A lone tryptophan sat on a helix in the site we are looking at, among loops carrying prolines, glycines and several positively charged side chains. It belonged to our target, thiamine phosphate synthase from Prevotellaceae.

Here was the target's sequence: MKIIVITPPTFLSEEADIIQRLLDWGVASVHIRKPQSSVEATDALLSSISTAYHSQLVLHDHFNLTARYTLQGIHLNRRNPVMPSFFHGTLSCSCHSLQEIKERKPHCDYLFLSPVFDSISKKGYRSAFRQETLAQAAADAVIDSKVFALGGIKKEKLPTLRTLHFGGAVFLGDVWQRIHADDFKSYILDCVNTRATPSE

And here was the starting design, a minibinder of 83 residues: GLSAMKQYYFSVLLTLAAAAKDPKYKQRFLDFIAEHEGSDLSDEEFKEKLHAFMREIFSDPDFEFKPDDDDFDEEELAALVAN

The binder's first helix lay against that tryptophan, W176, and the target loop around P9. Its third helix met target K122, while an acidic loop and the fourth helix reached toward target R33 and R79.

Every structure here came from a model, and every effect on binding was predicted from those structures, not measured. A script chose the mutations, making each mutant from the best design so far, which I'll call the parent sequence.

The first mutant combined A19Q and E76Q, and its predicted affinity was far higher. Binder residue 19, previously without a steady partner, now just grazed target Q36. In the fourth helix, residue 76 exchanged a hydrogen bond to target Q177 for packing against L172, and binder Y8 gained contact with target P8 and L172. Removing a charge from a very acidic helix may have helped, though neither mutation was tested alone. This became the parent sequence.

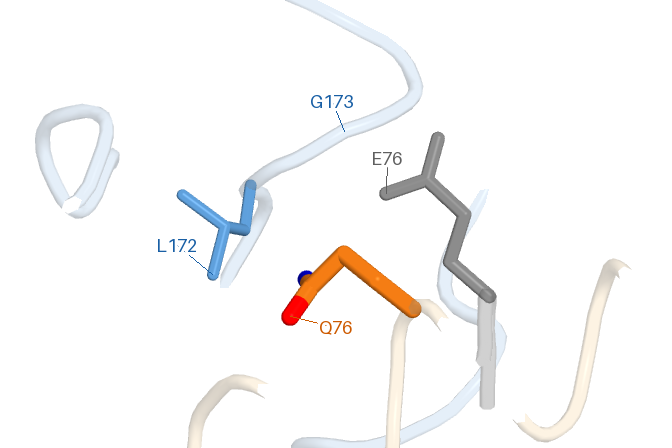
E76Q near target L172 and G173, with the old binder overlaid on the new pose, the old side chain gray, the new one orange and target residues blue. The close-ups each come from a single predicted structure, whose polar contacts are dashed; some don't hold up in repeat predictions, and the text doesn't count them.

F72E, Q76M and A78T together left predicted affinity about the same. The glutamate at binder position 72 formed a salt bridge with target R33 and touched I6, the methionine traded target L172 for P9, and the threonine kept the alanine's partners. The new charge pair brought no evident net benefit, and the parent sequence stayed.

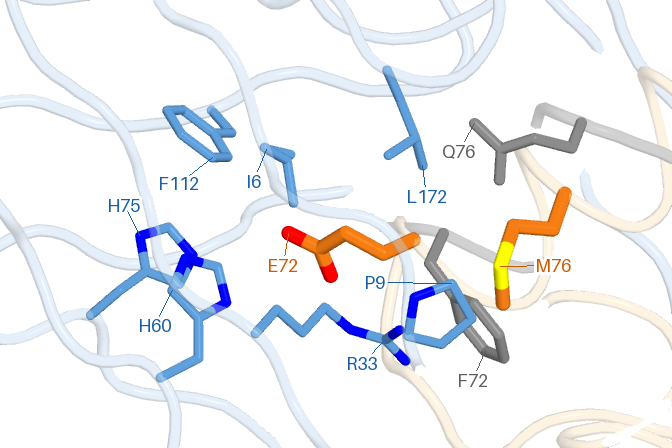
F72E and Q76M among target residues including I6, P9, R33 and L172.

D69F, on its own, was predicted to impair binding. This aspartate in the binder's loop had formed salt bridges with target R33 and R79, whereas the phenylalanine found no lasting partner. Giving up charge pairing without a replacement probably explained the cost, and the mutation was dropped.

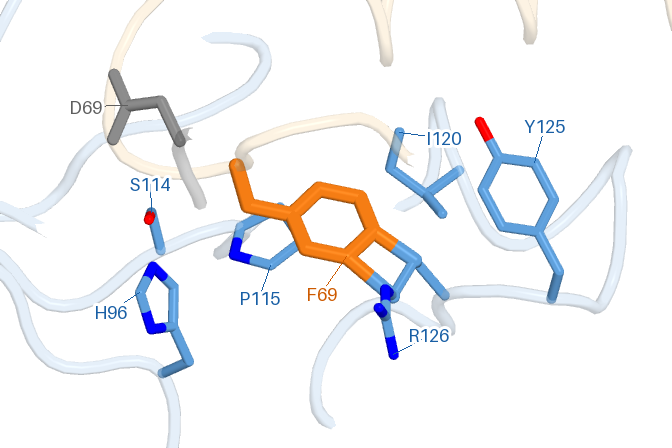
D69F with target H96, Y125 and R126, the old binder overlaid on the new pose.

With V12L, F65M and D71N, predicted affinity was far lower. The leucine lost the valine's contact with target P9, and the methionine leaned on target Y125 without the earlier backbone hydrogen bond. The asparagine kept neither the aspartate's hydrogen bond to target S94 nor its contact with L150. Any of these modest-looking substitutions could have been responsible, and none was kept.

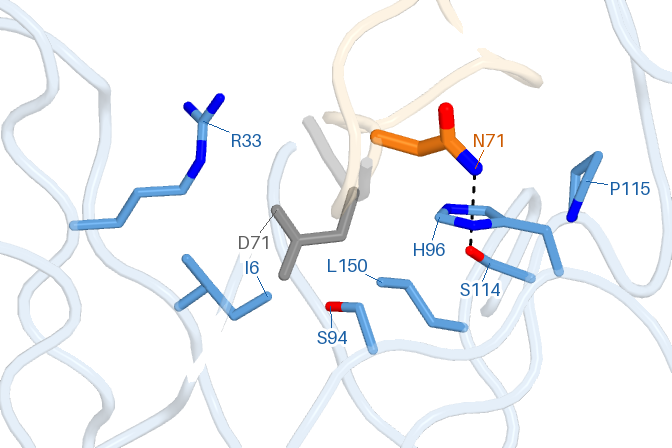
D71N amid target R33, S94, H96 and L150.

The pair F65Y and D70L was predicted to impair binding and was set aside. Binder D70 had made a salt bridge with target R78 and a backbone hydrogen bond to H96, but leucine merely rested against the arginine. The tyrosine, meanwhile, lost the backbone bond to target Y125. The binder's loop seemed to benefit from those polar attachments.

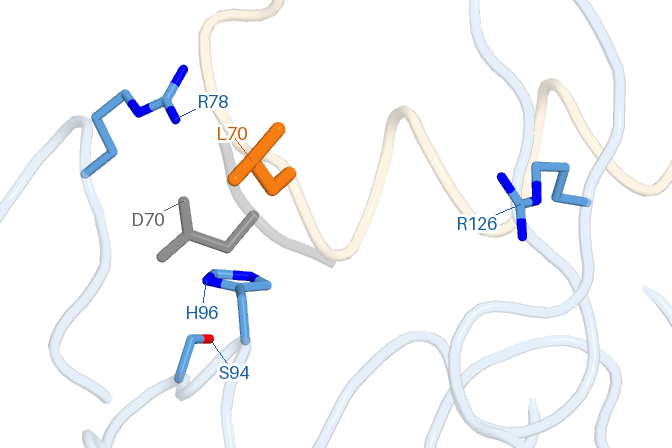
D70L beside target R78, S94, H96 and R126.

Next came S11T with E74S, for which predicted affinity was lower. Binder S11 had hydrogen-bonded to both the backbone and side chain of target T10, and threonine, despite its hydroxyl, only packed there. At position 74, the short serine gave up a salt bridge to target R126 and packing against Y125. Either loss could have mattered, and the parent sequence was retained.

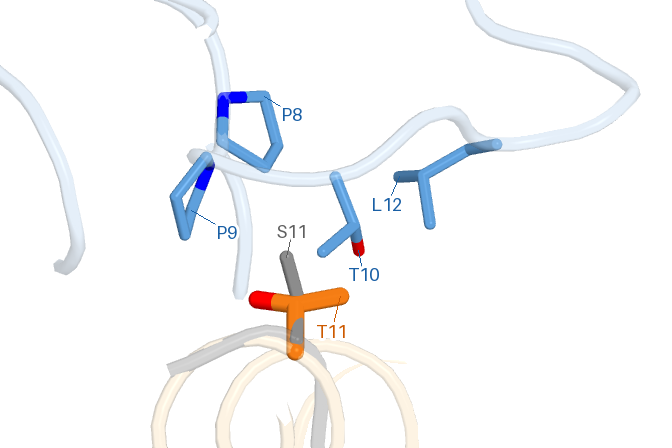
S11T against target P8, P9, T10 and L12.

A18L made no appreciable difference to predicted binding. Alanine and leucine both touched target Q36 from the binder's first helix, so the added bulk found nothing new, and the alanine stayed.

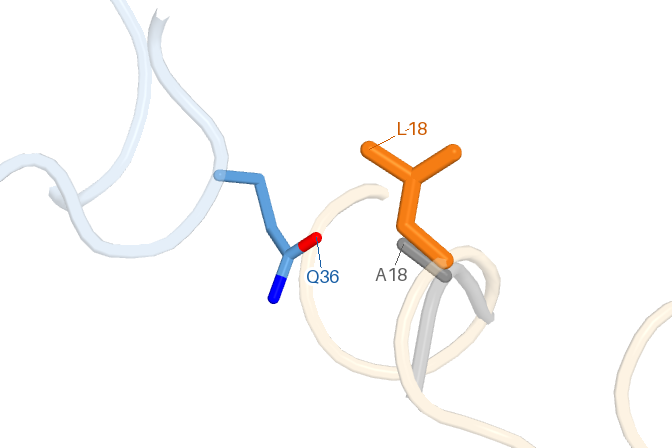
A18L next to target Q36.

For Q7A with F72A, predicted affinity was essentially unchanged. Binder residue 7 drew back to a glancing contact with target L12, while even alanine at 72 still reached target R33. That suggested the aromatic ring was dispensable, although this mutant was not adopted.

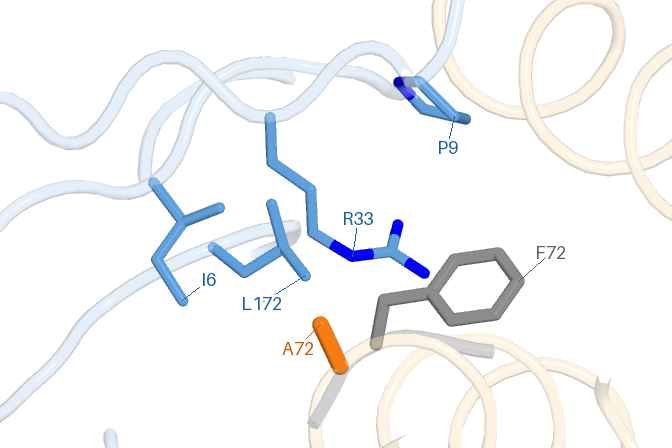
F72A with target I6, P9, R33 and L172.

A4Q and F58W were predicted to impair binding severely. Binder A4 had nestled against target Q177, I179 and H180, whereas glutamine reached toward target S13 and E14. The tryptophan added a hydrogen bond to the backbone of target S121 but lost Y125. The whole pose shifted, and binder Y8 came away from target L172 and G173. Perhaps the extra bulk did not fit the original arrangement. Both mutations were discarded.

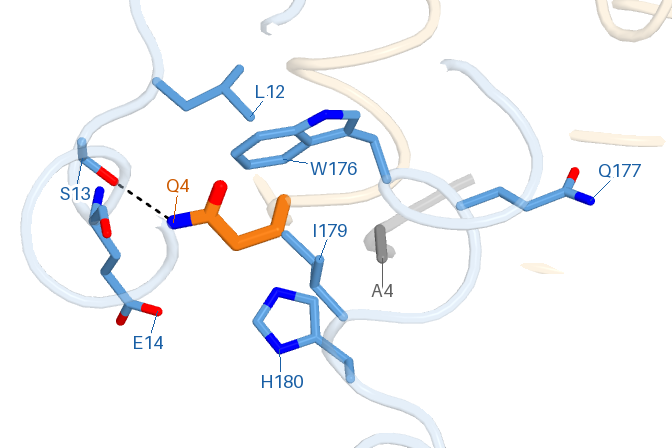
A4Q among target S13, E14, Q177, I179 and H180.

The mutant carrying T15S, F58L and E74Q had a higher predicted affinity. The serine stayed against target P9 and added a hydrogen bond to Q36. The leucine lost the phenylalanine's packing but preserved its backbone bond to target K122. The glutamine replaced a salt bridge to target R126 with a hydrogen bond to that residue's backbone. The new bonds may have outweighed the losses, and all three mutations entered the parent sequence.

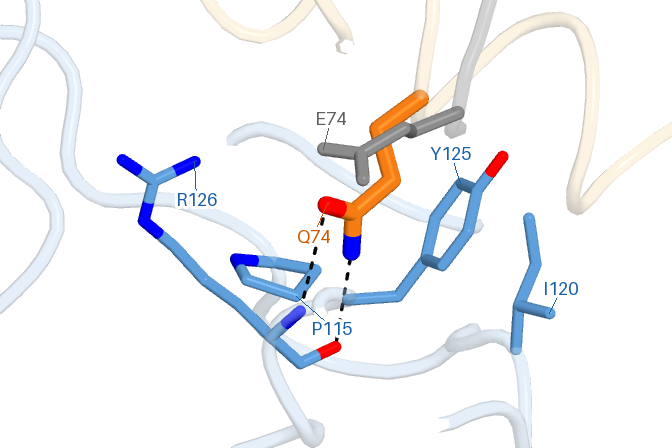
E74Q near target P115, I120, Y125 and R126.

M5S with Q19W lowered predicted affinity. Binder residue 5 only brushed target Q177 either way. The tryptophan settled against target Q36, but binder A18 lost that same partner, and binder A4 and Q7 parted from target Q177 and L12, respectively. The large ring may have unsettled the first helix, and the pair went no further.

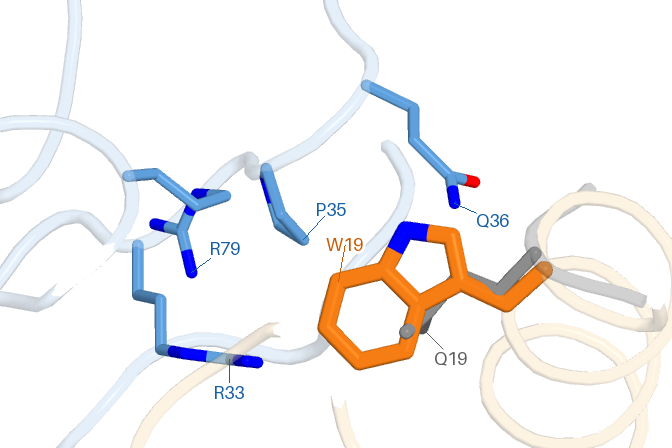
Q19W beside target R33, P35, Q36 and R79.

When L2N was combined with S11I, predicted affinity fell sharply. Binder residue 2 had only a faint contact with target H180 to lose. The isoleucine lay against target P9, T10 and L12, but without a hydroxyl it could not reproduce the serine's hydrogen bonds to T10. That echoed the threonine mutant, though both had a companion mutation. The parent sequence stood.

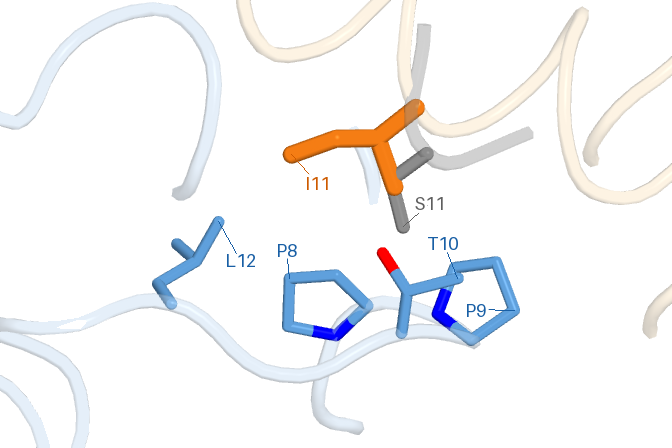
S11I alongside target P8, P9, T10 and L12.

D69F then returned alongside A79E, and the pair was predicted to improve binding. In this parent sequence, binder D69 only grazed target R78, so it had no salt bridges to surrender. The phenylalanine met target Y125 and made a backbone hydrogen bond to R78, while the new glutamate bonded to the backbone of target G173, where alanine had made no steady contact. The altered background, the glutamate or both could explain the contrast with D69F alone. Both were carried forward.

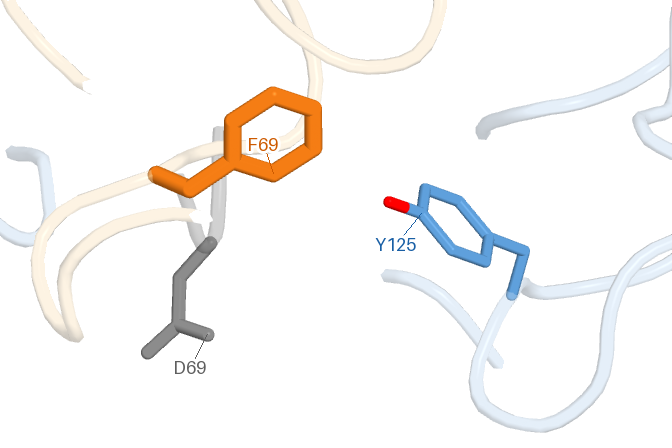
D69F and target Y125, with the old binder superimposed on the new pose.

Predicted affinity was much lower for A4K, Y8S and Q74M. Binder Y8 had spread across target P8, G173, W176 and Q177 and hydrogen-bonded to the G173 backbone, and serine was too small to fill that space. The lysine lost contact with target Q177, and the methionine lost the bond to the backbone of target R126. Removing the tyrosine was a plausible cause, though not an isolated one. None was retained.

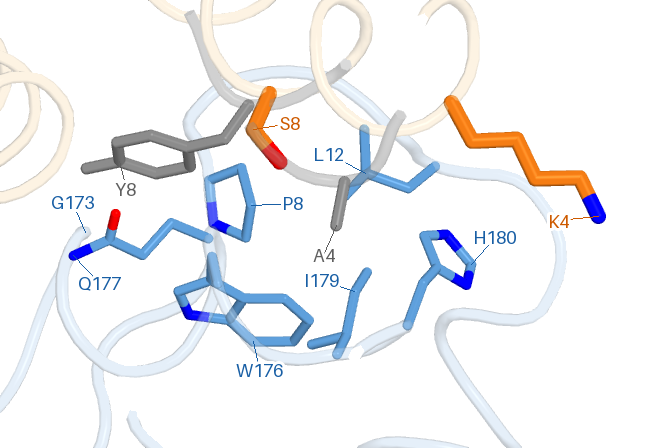
Y8S and A4K near target P8, G173, W176, Q177 and H180.

The single mutation F72V raised predicted affinity and joined the parent sequence. The phenylalanine had by now been touching target I6, R33, H60, H75, F112 and L150, and valine kept only I6 and R33. Nearby, binder E75 moved away from the like charge of target D118 and settled against P115 and L150. So the smaller side chain may have let the fourth helix sit more comfortably, even with less contact of its own.

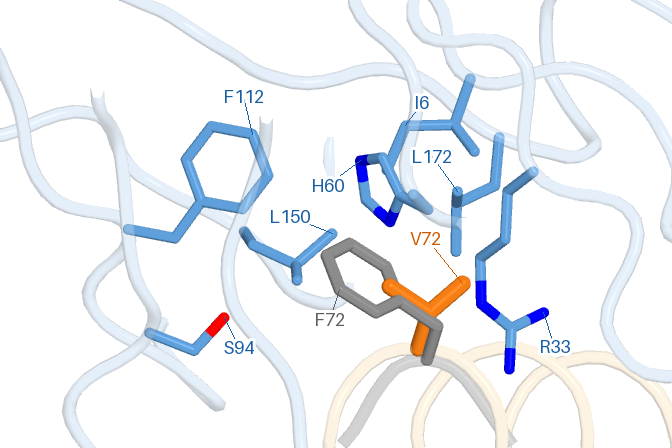
F72V among target I6, R33, H60, F112 and L150.

V72F, Q76E and E79F, taken together, were predicted to impair binding. The ring at 72 regained most of its old neighbors. Residue 76 lost its hydrogen bond to target R33 and took over the bond to the G173 backbone, while residue 79 now lay against target G152. Binder Y8 and Y9 both lost packing with target Q177. This fitted the preference for valine just seen, and the parent sequence was kept.

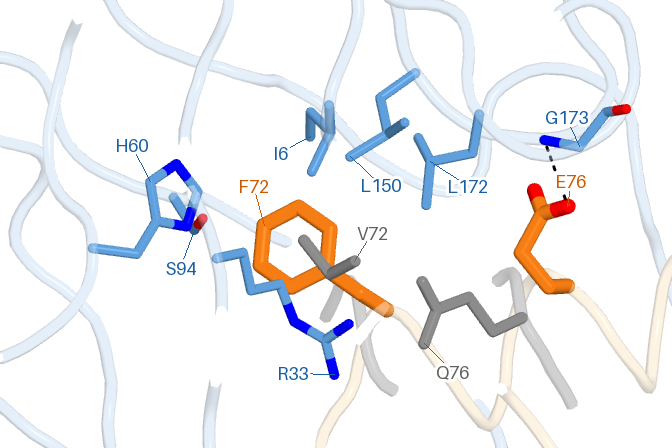
V72F and Q76E with target I6, R33, L172 and G173.

V12F with V72K gave a far lower predicted affinity and was rejected. The phenylalanine scarcely reached target P9, where valine had packed. The lysine extended among target I6, R33, F112 and L150 and hydrogen-bonded to H75 and S94. Those bonds may not have repaid the cost of placing a positive charge beside an arginine and hydrophobic groups, though position 12 could also have contributed.

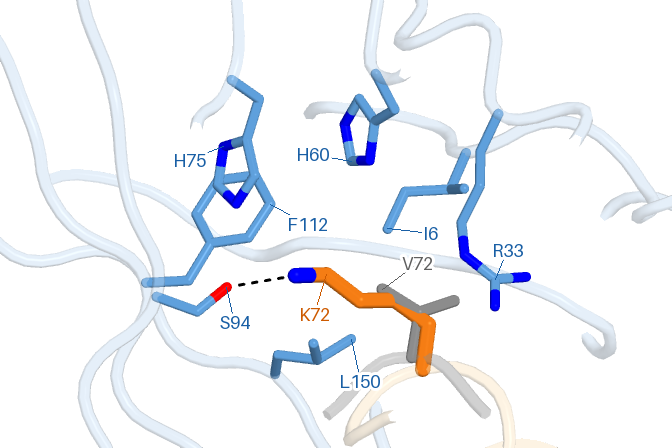
V72K surrounded by target I6, R33, H75, S94, F112 and L150.

With Q74N and E75A, predicted binding stayed roughly level. The shorter asparagine lost the hydrogen bond to the backbone of target R126, and the alanine kept only target L150. New contacts from binder L58 and D60 to target K122 may have compensated. The parent sequence did not change.

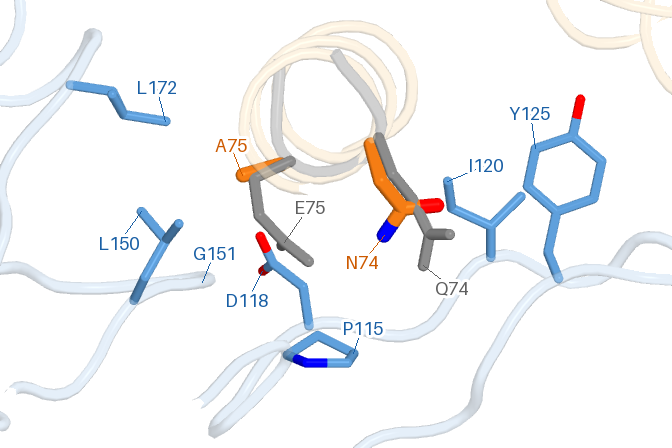
E75A and Q74N near target P115, D118, Y125 and L150.

The best design overall was therefore the one produced by F72V, carrying T15S, A19Q, F58L, D69F, F72V, E74Q, E76Q and A79E. Its predicted affinity was far higher than the starting design's, and its interface was modelled with confidence.

This was its sequence: GLSAMKQYYFSVLLSLAAQAKDPKYKQRFLDFIAEHEGSDLSDEEFKEKLHAFMREILSDPDFEFKPDFDDVDQEQLAELVAN

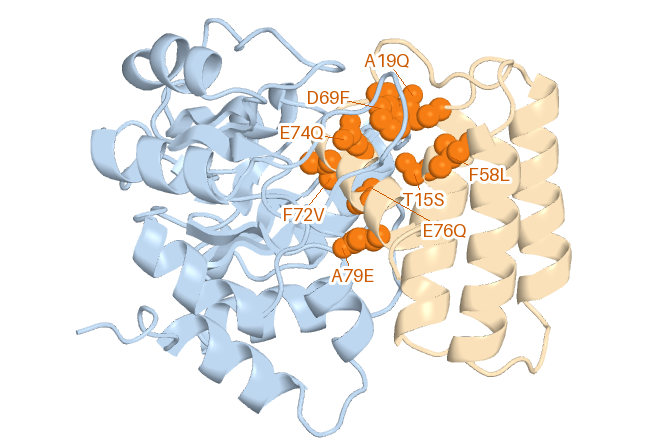
The final complex, with the target pale blue, the binder pale orange and side chains that differ from the start as orange spheres.

So what did this target want from a binder? Along the binder's first helix, the predictions favored a small alanine at 4, a tyrosine at 8 against target W176, a serine at 11 bonding to target T10, and a compact valine at 12 on target P9. In the binder's loop, they favored keeping D70 near the target's arginines, followed by D71 bonding to target S94. Phenylalanine at 69 was favored only once the salt bridges there had gone, and in company with E79.

In the binder's fourth helix, the favored designs had glutamines at 74 and 76, reaching target R126 and R33, and a glutamate at 79 for the backbone of target G173, although 74 and 75 tolerated being shortened together. Most of these preferences were inferred from combined mutations. The cleanest was at binder position 72, where valine against target I6 and R33 was preferred to phenylalanine. The predictions went against mutants that put lysine there, enlarged the closely fitted small residues of the first helix, removed the ring at 8, or gave up the loop's salt bridges with nothing in return.